Target, an N-acetyltransferase domain-containing protein from the Terrabacteria group: MVPGNTDIANYSSFNNMVDRLNCSEVDEGFVPTTTLFYFKDSIIIGAVDIRHQLNDKLSNIGGHVGYGVAKSYRGKGYATILLEKALDELKTLNVEVVLMTCNPLNFASQTVMKKCGGYQIESYIKKNGKPVHRYHIPNTK

Starting binder, a nanobody: QVQLQESGGGLVQPGGSLRLSCAASGTDYILLHLGWYRQAPGKERELVASIGFVGMADYAESVEGRFTISRDNVKNTLYLQMNSLKPEDTAMYYCRDFRSGSWGQGTQVTVSS

A model of the two together, with the target as the first chain:
């Protein structure tokens, strides 16, 4: 994945570019978000989207954090780094318990959540009857 | 300057489905948050769904469970899969790049019995 020249040519570390989408207060049902990127050799190898707060729906499915790692860089610890940086960002927003959700078959993501201190809480059952695993990650201190 | 072009609108019966696409071009920066808005005649434009770079999506309550937003970061294309369409979904649908504030030209969706 190779983004445009202007954004990438100037980045050499995870926090070189941050987009803070402040959704308008008139857009009910939506929450503010931040995206952080991990750059290596001028390419994006991973990113994390961070919701600053949850509404009722997101407290059931969705949670605070979603991340992705480019296919060729998976299994090398970058997901843990991305989640740790997301936790740091959420700490500055006074989010003391981070919620993440995932497909029960996403074992890699669940491993990363546990490495970061996460523990499973009660699953949510979607309208189609399929469960969503939910994790709390303590984010104090 | 980013150029946004919607497509995939049309006339469909209640209960039907449509898939909208929004192709982005002419940009030298990363597209971050993207969204689909709609505007029915006589109403204000409203945000229907938004999606972050890694695929975290949010939806308006009125479309939750029926619409799915997605993106292809290689093709710089935003999608809206619309299922179980209702007459009240009739509107002009616009894609938006939140970073630049740019809008597409819109694509009409009409749901009628």
């Amino acid at each position: 994945m190779v983004p445009g020249n202007t954004d990438i040519a100037n980045y050499s570390s995870f926090n070189n570019m941050v987009d803070r989408l402040n959704c308008s207060e008139v857009d009910e049902g939506f929450v503010p978000t931040t995206t952080l990127f991990y750059f290596k050799d001028s390419i994006i190898i991973g990113a994390v989207d961070i919701r600053h707060q949850l509404n009722d729906k997101l407290s059931n499915i969705g949670g605070h954090v979603g991340y992705g790692v480019a296919k060729s860089y998976r299994g090398k610890g970058y997901a843990t780094i991305l989640l740790e940086k997301a936790l740091d960002e959420l700490k500055t927003l006074n989010v003391e318990v981070v919620l993440m959700t995932c497909n029960p078959l996403n074992f890699a993501s669940q491993t990363v959540m546990k490495k970061c201190g996460g523990y499973q809480i009660e699953s949510y059952i979607k309208k189609n009857g399929k469960p969503v695993h939910r994790y709390h990650i303590p984010n104090t201190k | 300057q980013v150029q946004l072009q919607e497509s995939g609108g049309g006339l469909v019966q209640p209960g039907g489905s449509l898939r909208l696409s929004c192709a982005a071009s002419g940009t030298d920066y990363i597209l971050l948050h993207l969204g689909w808005y709609r505007q029915a005649p006589g109403k204000e434009r409203e945000l229907v769904a938004s999606i972050g770079f890694v695929g975290m999506a949010d939806y308006a309550e009125s479309v939750e469970g029926r619409f799915t937003i997605s993106r292809d970061n290689v093709k710089n294309t935003l999608y809206l899969q619309m299922n179980s369409l209702k007459p009240e979904d009739t509107a002009m649908y616009y894609c938006r790049d939140f970073r630049s504030g740019s809008w597409g030209q819109g694509t009409q969706v009409t749901v009628s019995s």

The site centred on target strands carrying F37, A47, D49, R51, G66 and Y67, together with F30 in a loop and K57 in a helix. The binder's CDR2 lay against these strands, its backbone hydrogen bonded to target D49 and R51, while CDR1, CDR3 and the framework added contacts. All structures were modelled and all binding outcomes predicted from them, not measured. Numbering is sequential along each chain, and every swap was in the binder. The reference was the best design so far.

Trial 1 made M56R and D58I in CDR2. M56 had touched target D49, R51, V65 and G66, while D58 had contacted target F30 and formed a salt bridge with R51. With these swaps, predicted binding came out weaker than for the reference. The pose shifted, R56 reaching target G62 and T101, and I58 meeting target K57 and L58. Placing a positive charge beside target R51 while removing its partner was a likely cause.

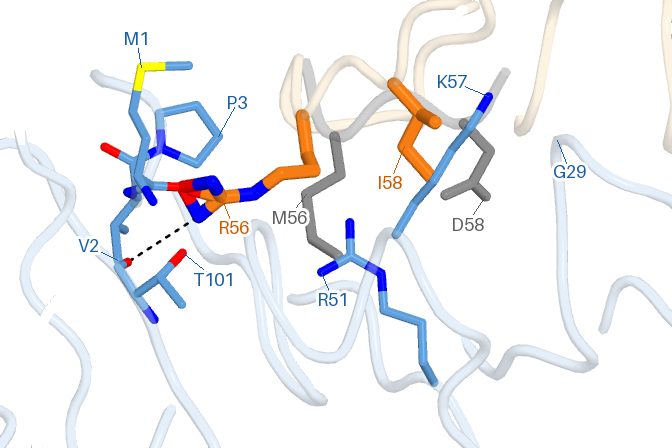
M56R and D58I with target R51, K57 and T101, showing old side chains in gray, new ones in orange and target residues in blue. Dashes in these pictures mark polar contacts in a single prediction; only those that persist from model to model count as bonds in the text.

Trial 2 made V54K in CDR2, where valine had nestled against target A47, D49, G66 and Y67. Judging by the model, the swap probably impaired binding greatly. No reliable pose emerged, suggesting that a long, charged side chain fitted this spot poorly.

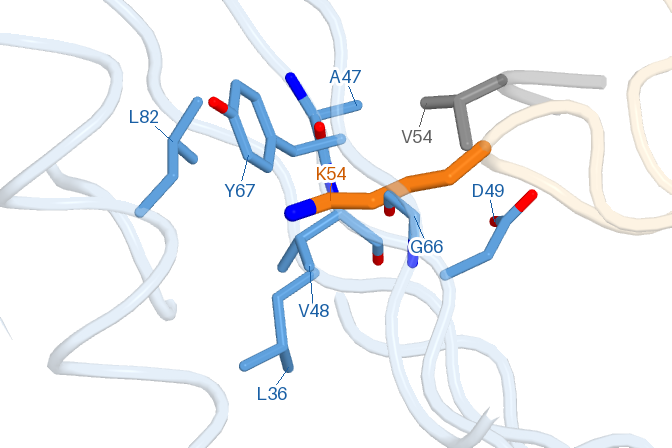
V54K laid onto the earlier pose, with target A47, D49 and Y67.

Trial 3 made G52F at a CDR2 glycine that had only grazed target D49. The swap was expected to weaken binding severely. The binder could not be placed with confidence, perhaps because the loop had no room for a ring.

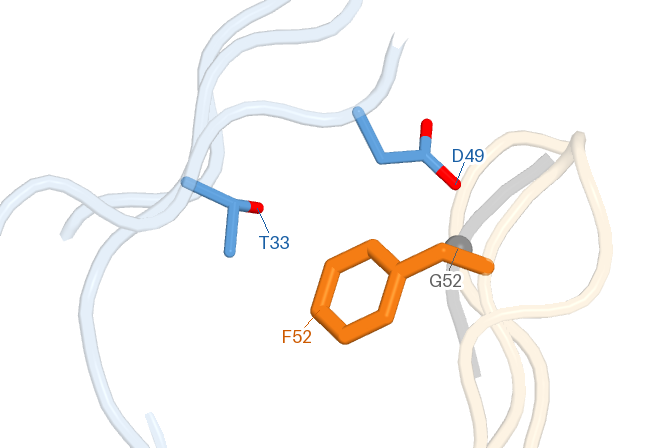
G52F with target T33 and D49.

Trial 4 paired G52N with G55K, replacing two CDR2 glycines at the edge of target D49. Predicted affinity was greatly diminished versus the reference. No dependable complex resulted; either glycine may have allowed a backbone shape or close approach that the loop needed.

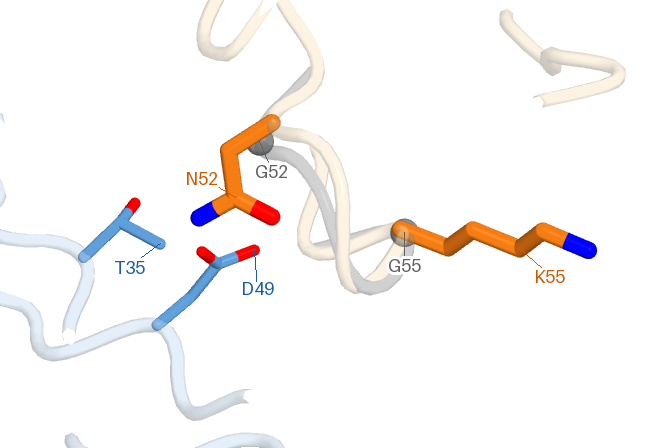
G52N and G55K laid onto the earlier pose, with target T35 and D49.

Trial 5 made G55R and Y59L at CDR2 positions that had brushed target D49 and F30, respectively. With this pair, computed binding came out weaker. R55 found no stable partner, and the L59 backbone hydrogen bonded to target K57. The pose shifted and binder A57 lost its backbone bond to target R51, which may have outweighed the gains.

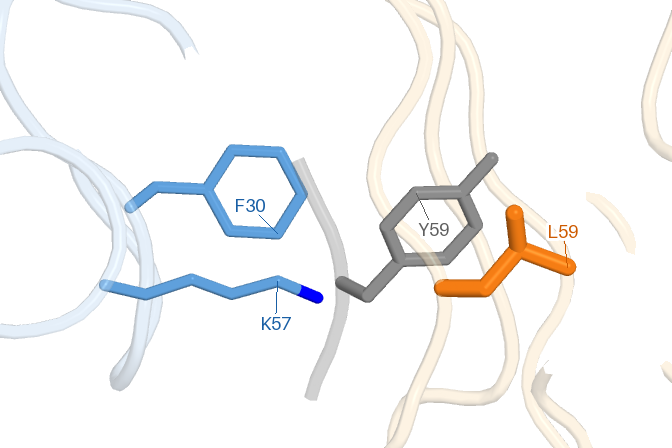
Y59L with target F30 and K57.

Trial 6 combined D28N in CDR1 with F53Y in CDR2. D28 had lacked a steady contact, whereas F53 had rested on target F37 and A47. The pair probably improved modelled binding and was carried forward. The N28 backbone bonded to target T6, and Y53 added target M1 to the existing contacts. Either addition could have contributed.

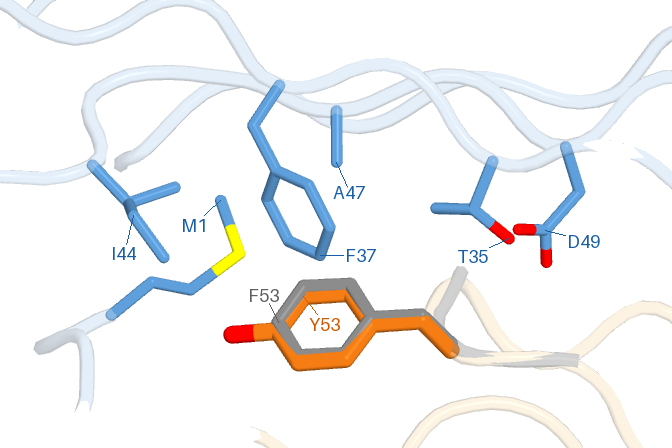
F53Y with target M1, F37, A47 and D49.

Trial 7 made L32G and H33K in CDR1, plus the reversion Y53F. L32 had touched target D19, T35 and F37, H33 had hydrogen bonded to target D19 and T33, and Y53 had contacted target M1, F37 and A47. The set was expected to improve binding greatly and became the reference. G32 had no steady contact and F53 lost target M1, but K33 reached target D27 and bonded to target T33 and the V31 backbone. A flexible, positive side chain may have suited this partly acidic patch in the shifted pose, although no swap was isolated.

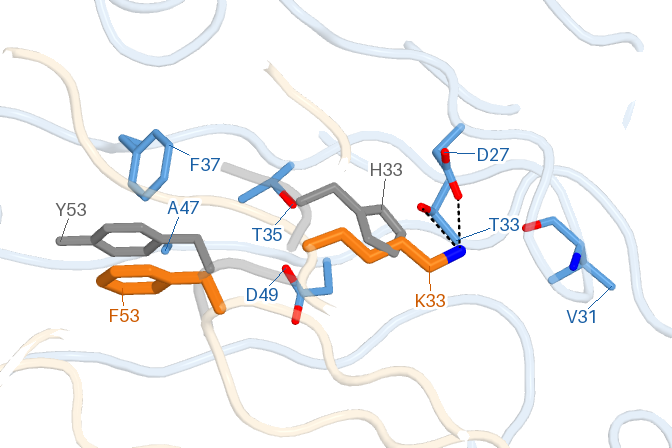
Y53F and H33K with target D27, V31, T33 and F37.

Trial 8 made G52N, F53H and M56N. All three original residues had bordered target D49, with F53 also against target F37 and A47, and M56 against target R51, V65 and G66. Predicted affinity fell far below that of the reference. No trustworthy pose was found, possibly because the polar replacements eroded hydrophobic packing or distorted CDR2.

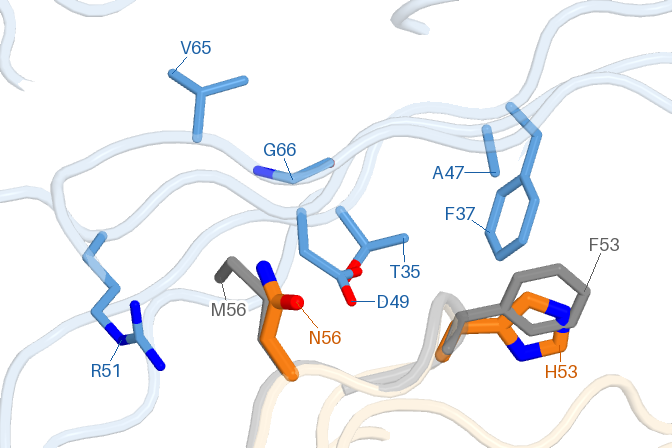
M56N and F53H laid onto the earlier pose, with target F37, D49 and R51.

Trial 9 combined S50F and V54D in CDR2 with R99I in CDR3. S50 had contacted target F30, V54 had sat between target A47 and Y67, and R99 had skimmed target E25 and F37. With these swaps, modelled binding came out far weaker. In a different pose, F50 met target G29 and F30, D54 met target G66 and the Y67 backbone, and I99 made little contact. Repulsion between binder D54 and target D49 was one plausible cause.

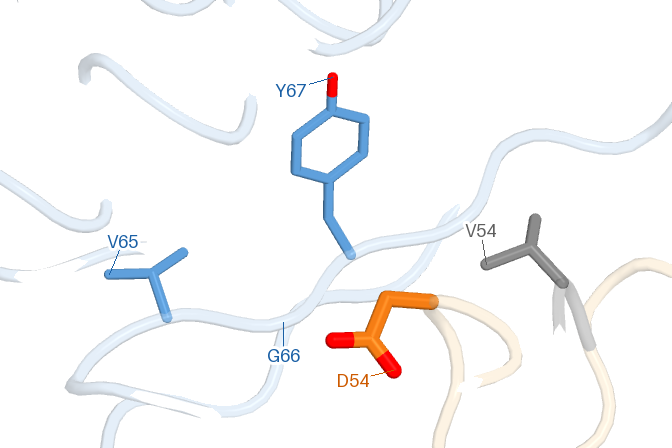
V54D with target V65, G66 and Y67, the old binder laid onto the new pose.

Trial 10 made N28T in CDR1, where asparagine had lightly touched target N5. The swap probably improved binding in the model and was kept. T28 only brushed target N15 and N16, but the pose shifted: binder F53 reached target I8 and binder R96 formed a salt bridge with target E25, while binder M56 left target V65 and G66. The benefit therefore seemed indirect.

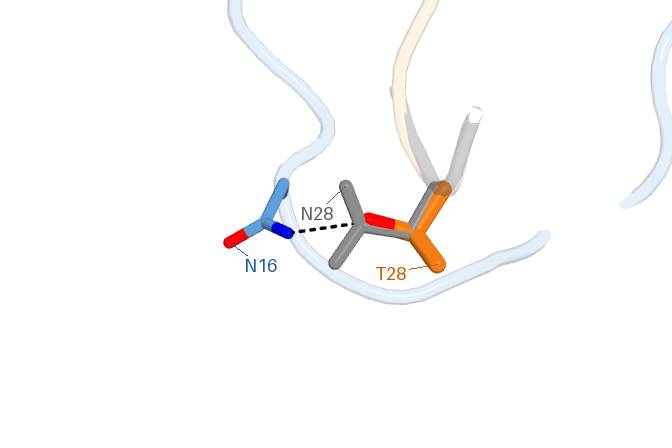
N28T with target N16, the old binder laid onto the new pose.

Trial 11 made R96N and R99Y in CDR3, where the arginines had paired with target E25 and leaned on target L21, respectively. The swaps were expected to weaken binding sharply. N96 had no stable contact, Y99 scarcely reached target L21, and binder Y37 lost its hydrogen bond to target D27. Losing these links to acidic residues likely contributed.

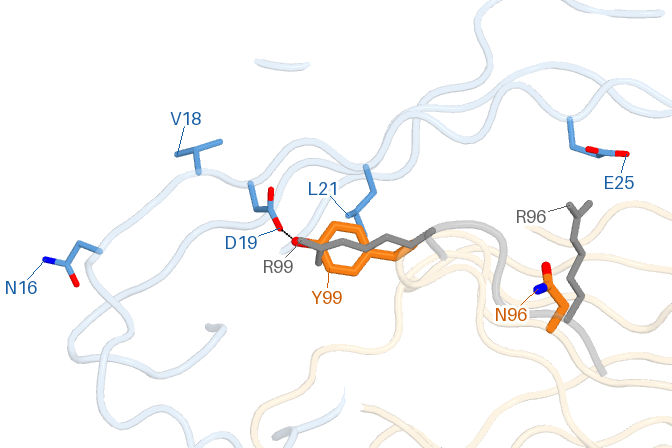
R99Y and R96N with target L21 and E25.

Trial 12 made V54L at the valine contacting target A47, D49, G66 and Y67. Computed affinity was greatly diminished. L54 kept the backbone bond to target D49 and exchanged target G66 for V48. That modest change hardly explained the loss; the site may have preferred valine's compact, beta-branched shape.

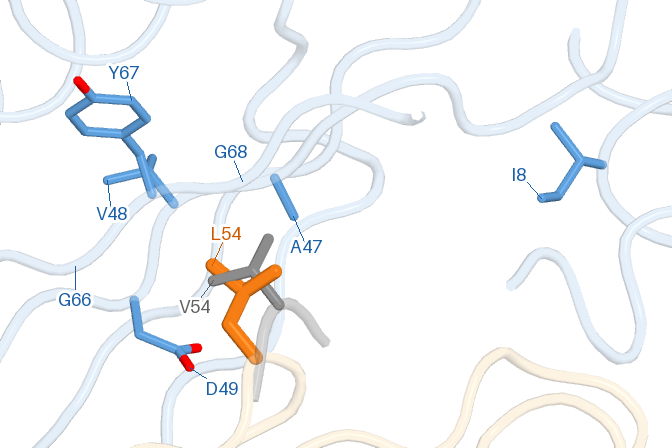
V54L with target A47, V48, D49, G66 and Y67.

Trial 13 made K33Q, F53D and V54Q. K33 had by then touched target C23, F53 target I8, F37 and A47, and V54 the target patch around Y67. With these swaps, predicted binding came out far weaker. No credible pose remained, plausibly because two hydrophobic anchors had become polar, one of them acidic beside target D49.

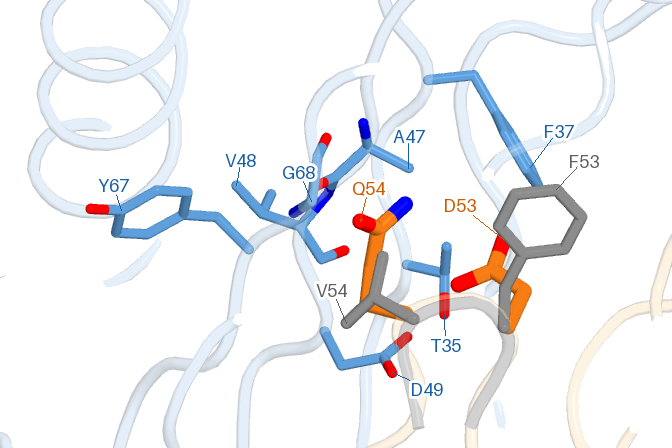
V54Q and F53D laid onto the earlier pose, with target F37, A47, D49 and Y67.

Trial 14 paired T28G with G52S. T28 had grazed target N15 and N16, and G52 target D49. The pair probably impaired modelled binding. G28 had no steady partner, S52 hydrogen bonded to target D49, and binder F53 lost target I8. The new bond apparently did not offset disturbed packing or a looser CDR1.

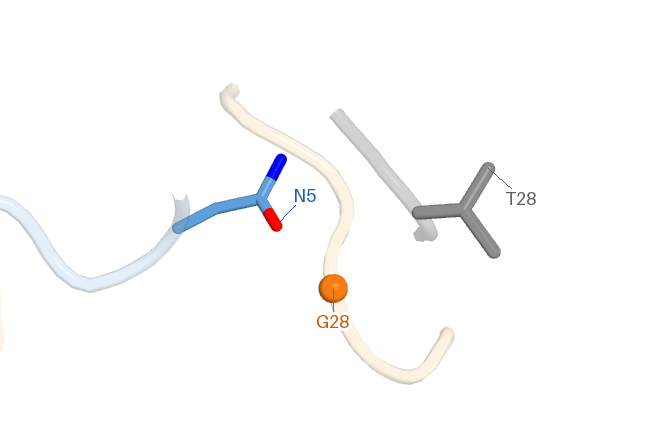
T28G with target N5, the old binder laid onto the new pose.

Trial 15 made D58N and Y59R. Both positions had adjoined target F30, and D58 had formed the salt bridge with target R51. The swaps were expected to weaken binding greatly. N58 retained target F30 but lost the bridge, and R59 only skimmed target G29, F30 and K57. A more positive CDR2 likely suited this basic part of the target poorly.

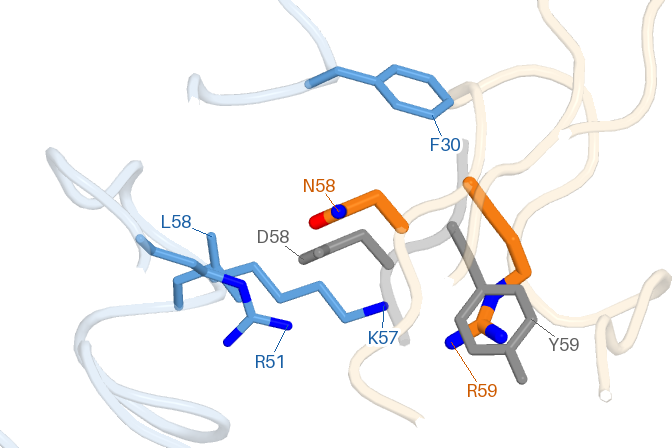
D58N and Y59R with target F30, R51 and K57.

Trial 16 made M56F, where methionine had lain against target D49, I50 and R51. Predicted affinity was diminished versus the reference. F56 lost target I50 but added target H64, V65 and G66. The wider contact did not explain the result; flexible methionine may simply have fitted better than a rigid ring.

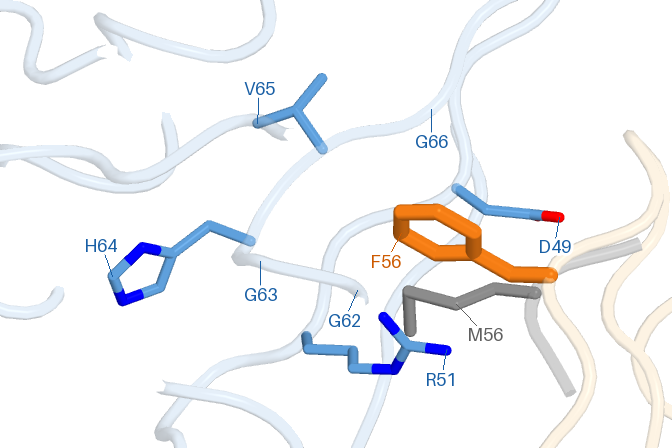
M56F with target D49, R51, H64, V65 and G66.

Trial 17 combined T28S with V54L. T28 had been marginally in touch with target N15 and N16, and V54 had contacted target A47, D49, G66 and Y67. With this pair, computed binding came out far weaker. S28 had no lasting contact, L54 traded target G66 for V48 and M1, and binder A57 lost its bond to target R51. Given trial 12, leucine was the likelier cause.

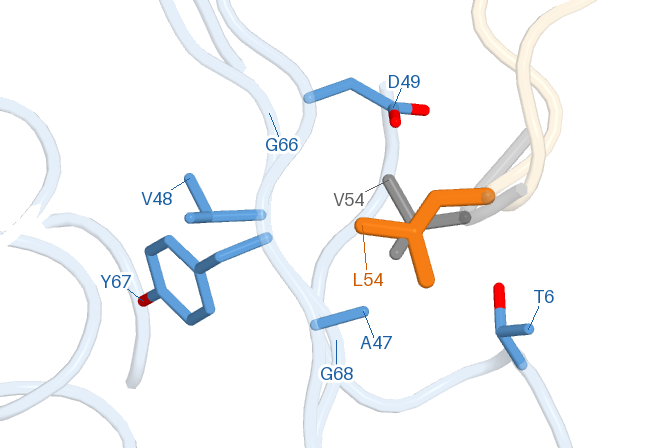
V54L with target A47, V48, D49 and Y67.

The best design came from trial 10. It carried D28T, L32G and H33K, had a confidently modelled interface, and was predicted to bind far better than the start.

Final binder: QVQLQESGGGLVQPGGSLRLSCAASGTTYILGKLGWYRQAPGKERELVASIGFVGMADYAESVEGRFTISRDNVKNTLYLQMNSLKPEDTAMYYCRDFRSGSWGQGTQVTVSS

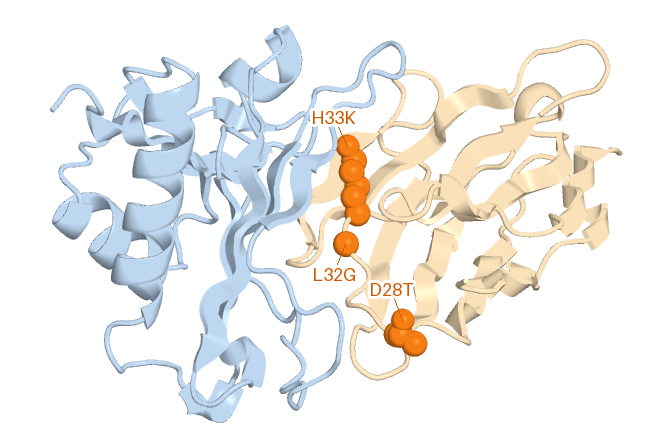
The final complex, with the target pale blue, the binder pale orange and side chains that differ from the start as orange spheres.

Overall, the predictions favored a binder anchored by CDR2, with backbone hydrogen bonds to target D49 and R51. They favored an aromatic ring at binder position 53 against target F37 and A47, compact valine at 54, flexible methionine at 56, and glycines at 52 and 55. Around this core they favored complementary charges, with binder D58, E64 and R96 facing target R51, K57 and E25, respectively, though none was tested alone. In CDR1, they favored threonine at 28 and the combination of glycine at 32 with lysine at 33, which arrived together with the return to F53. They argued against bulk at binder position 52, larger or polar residues at 54, and added positive charge near target R51.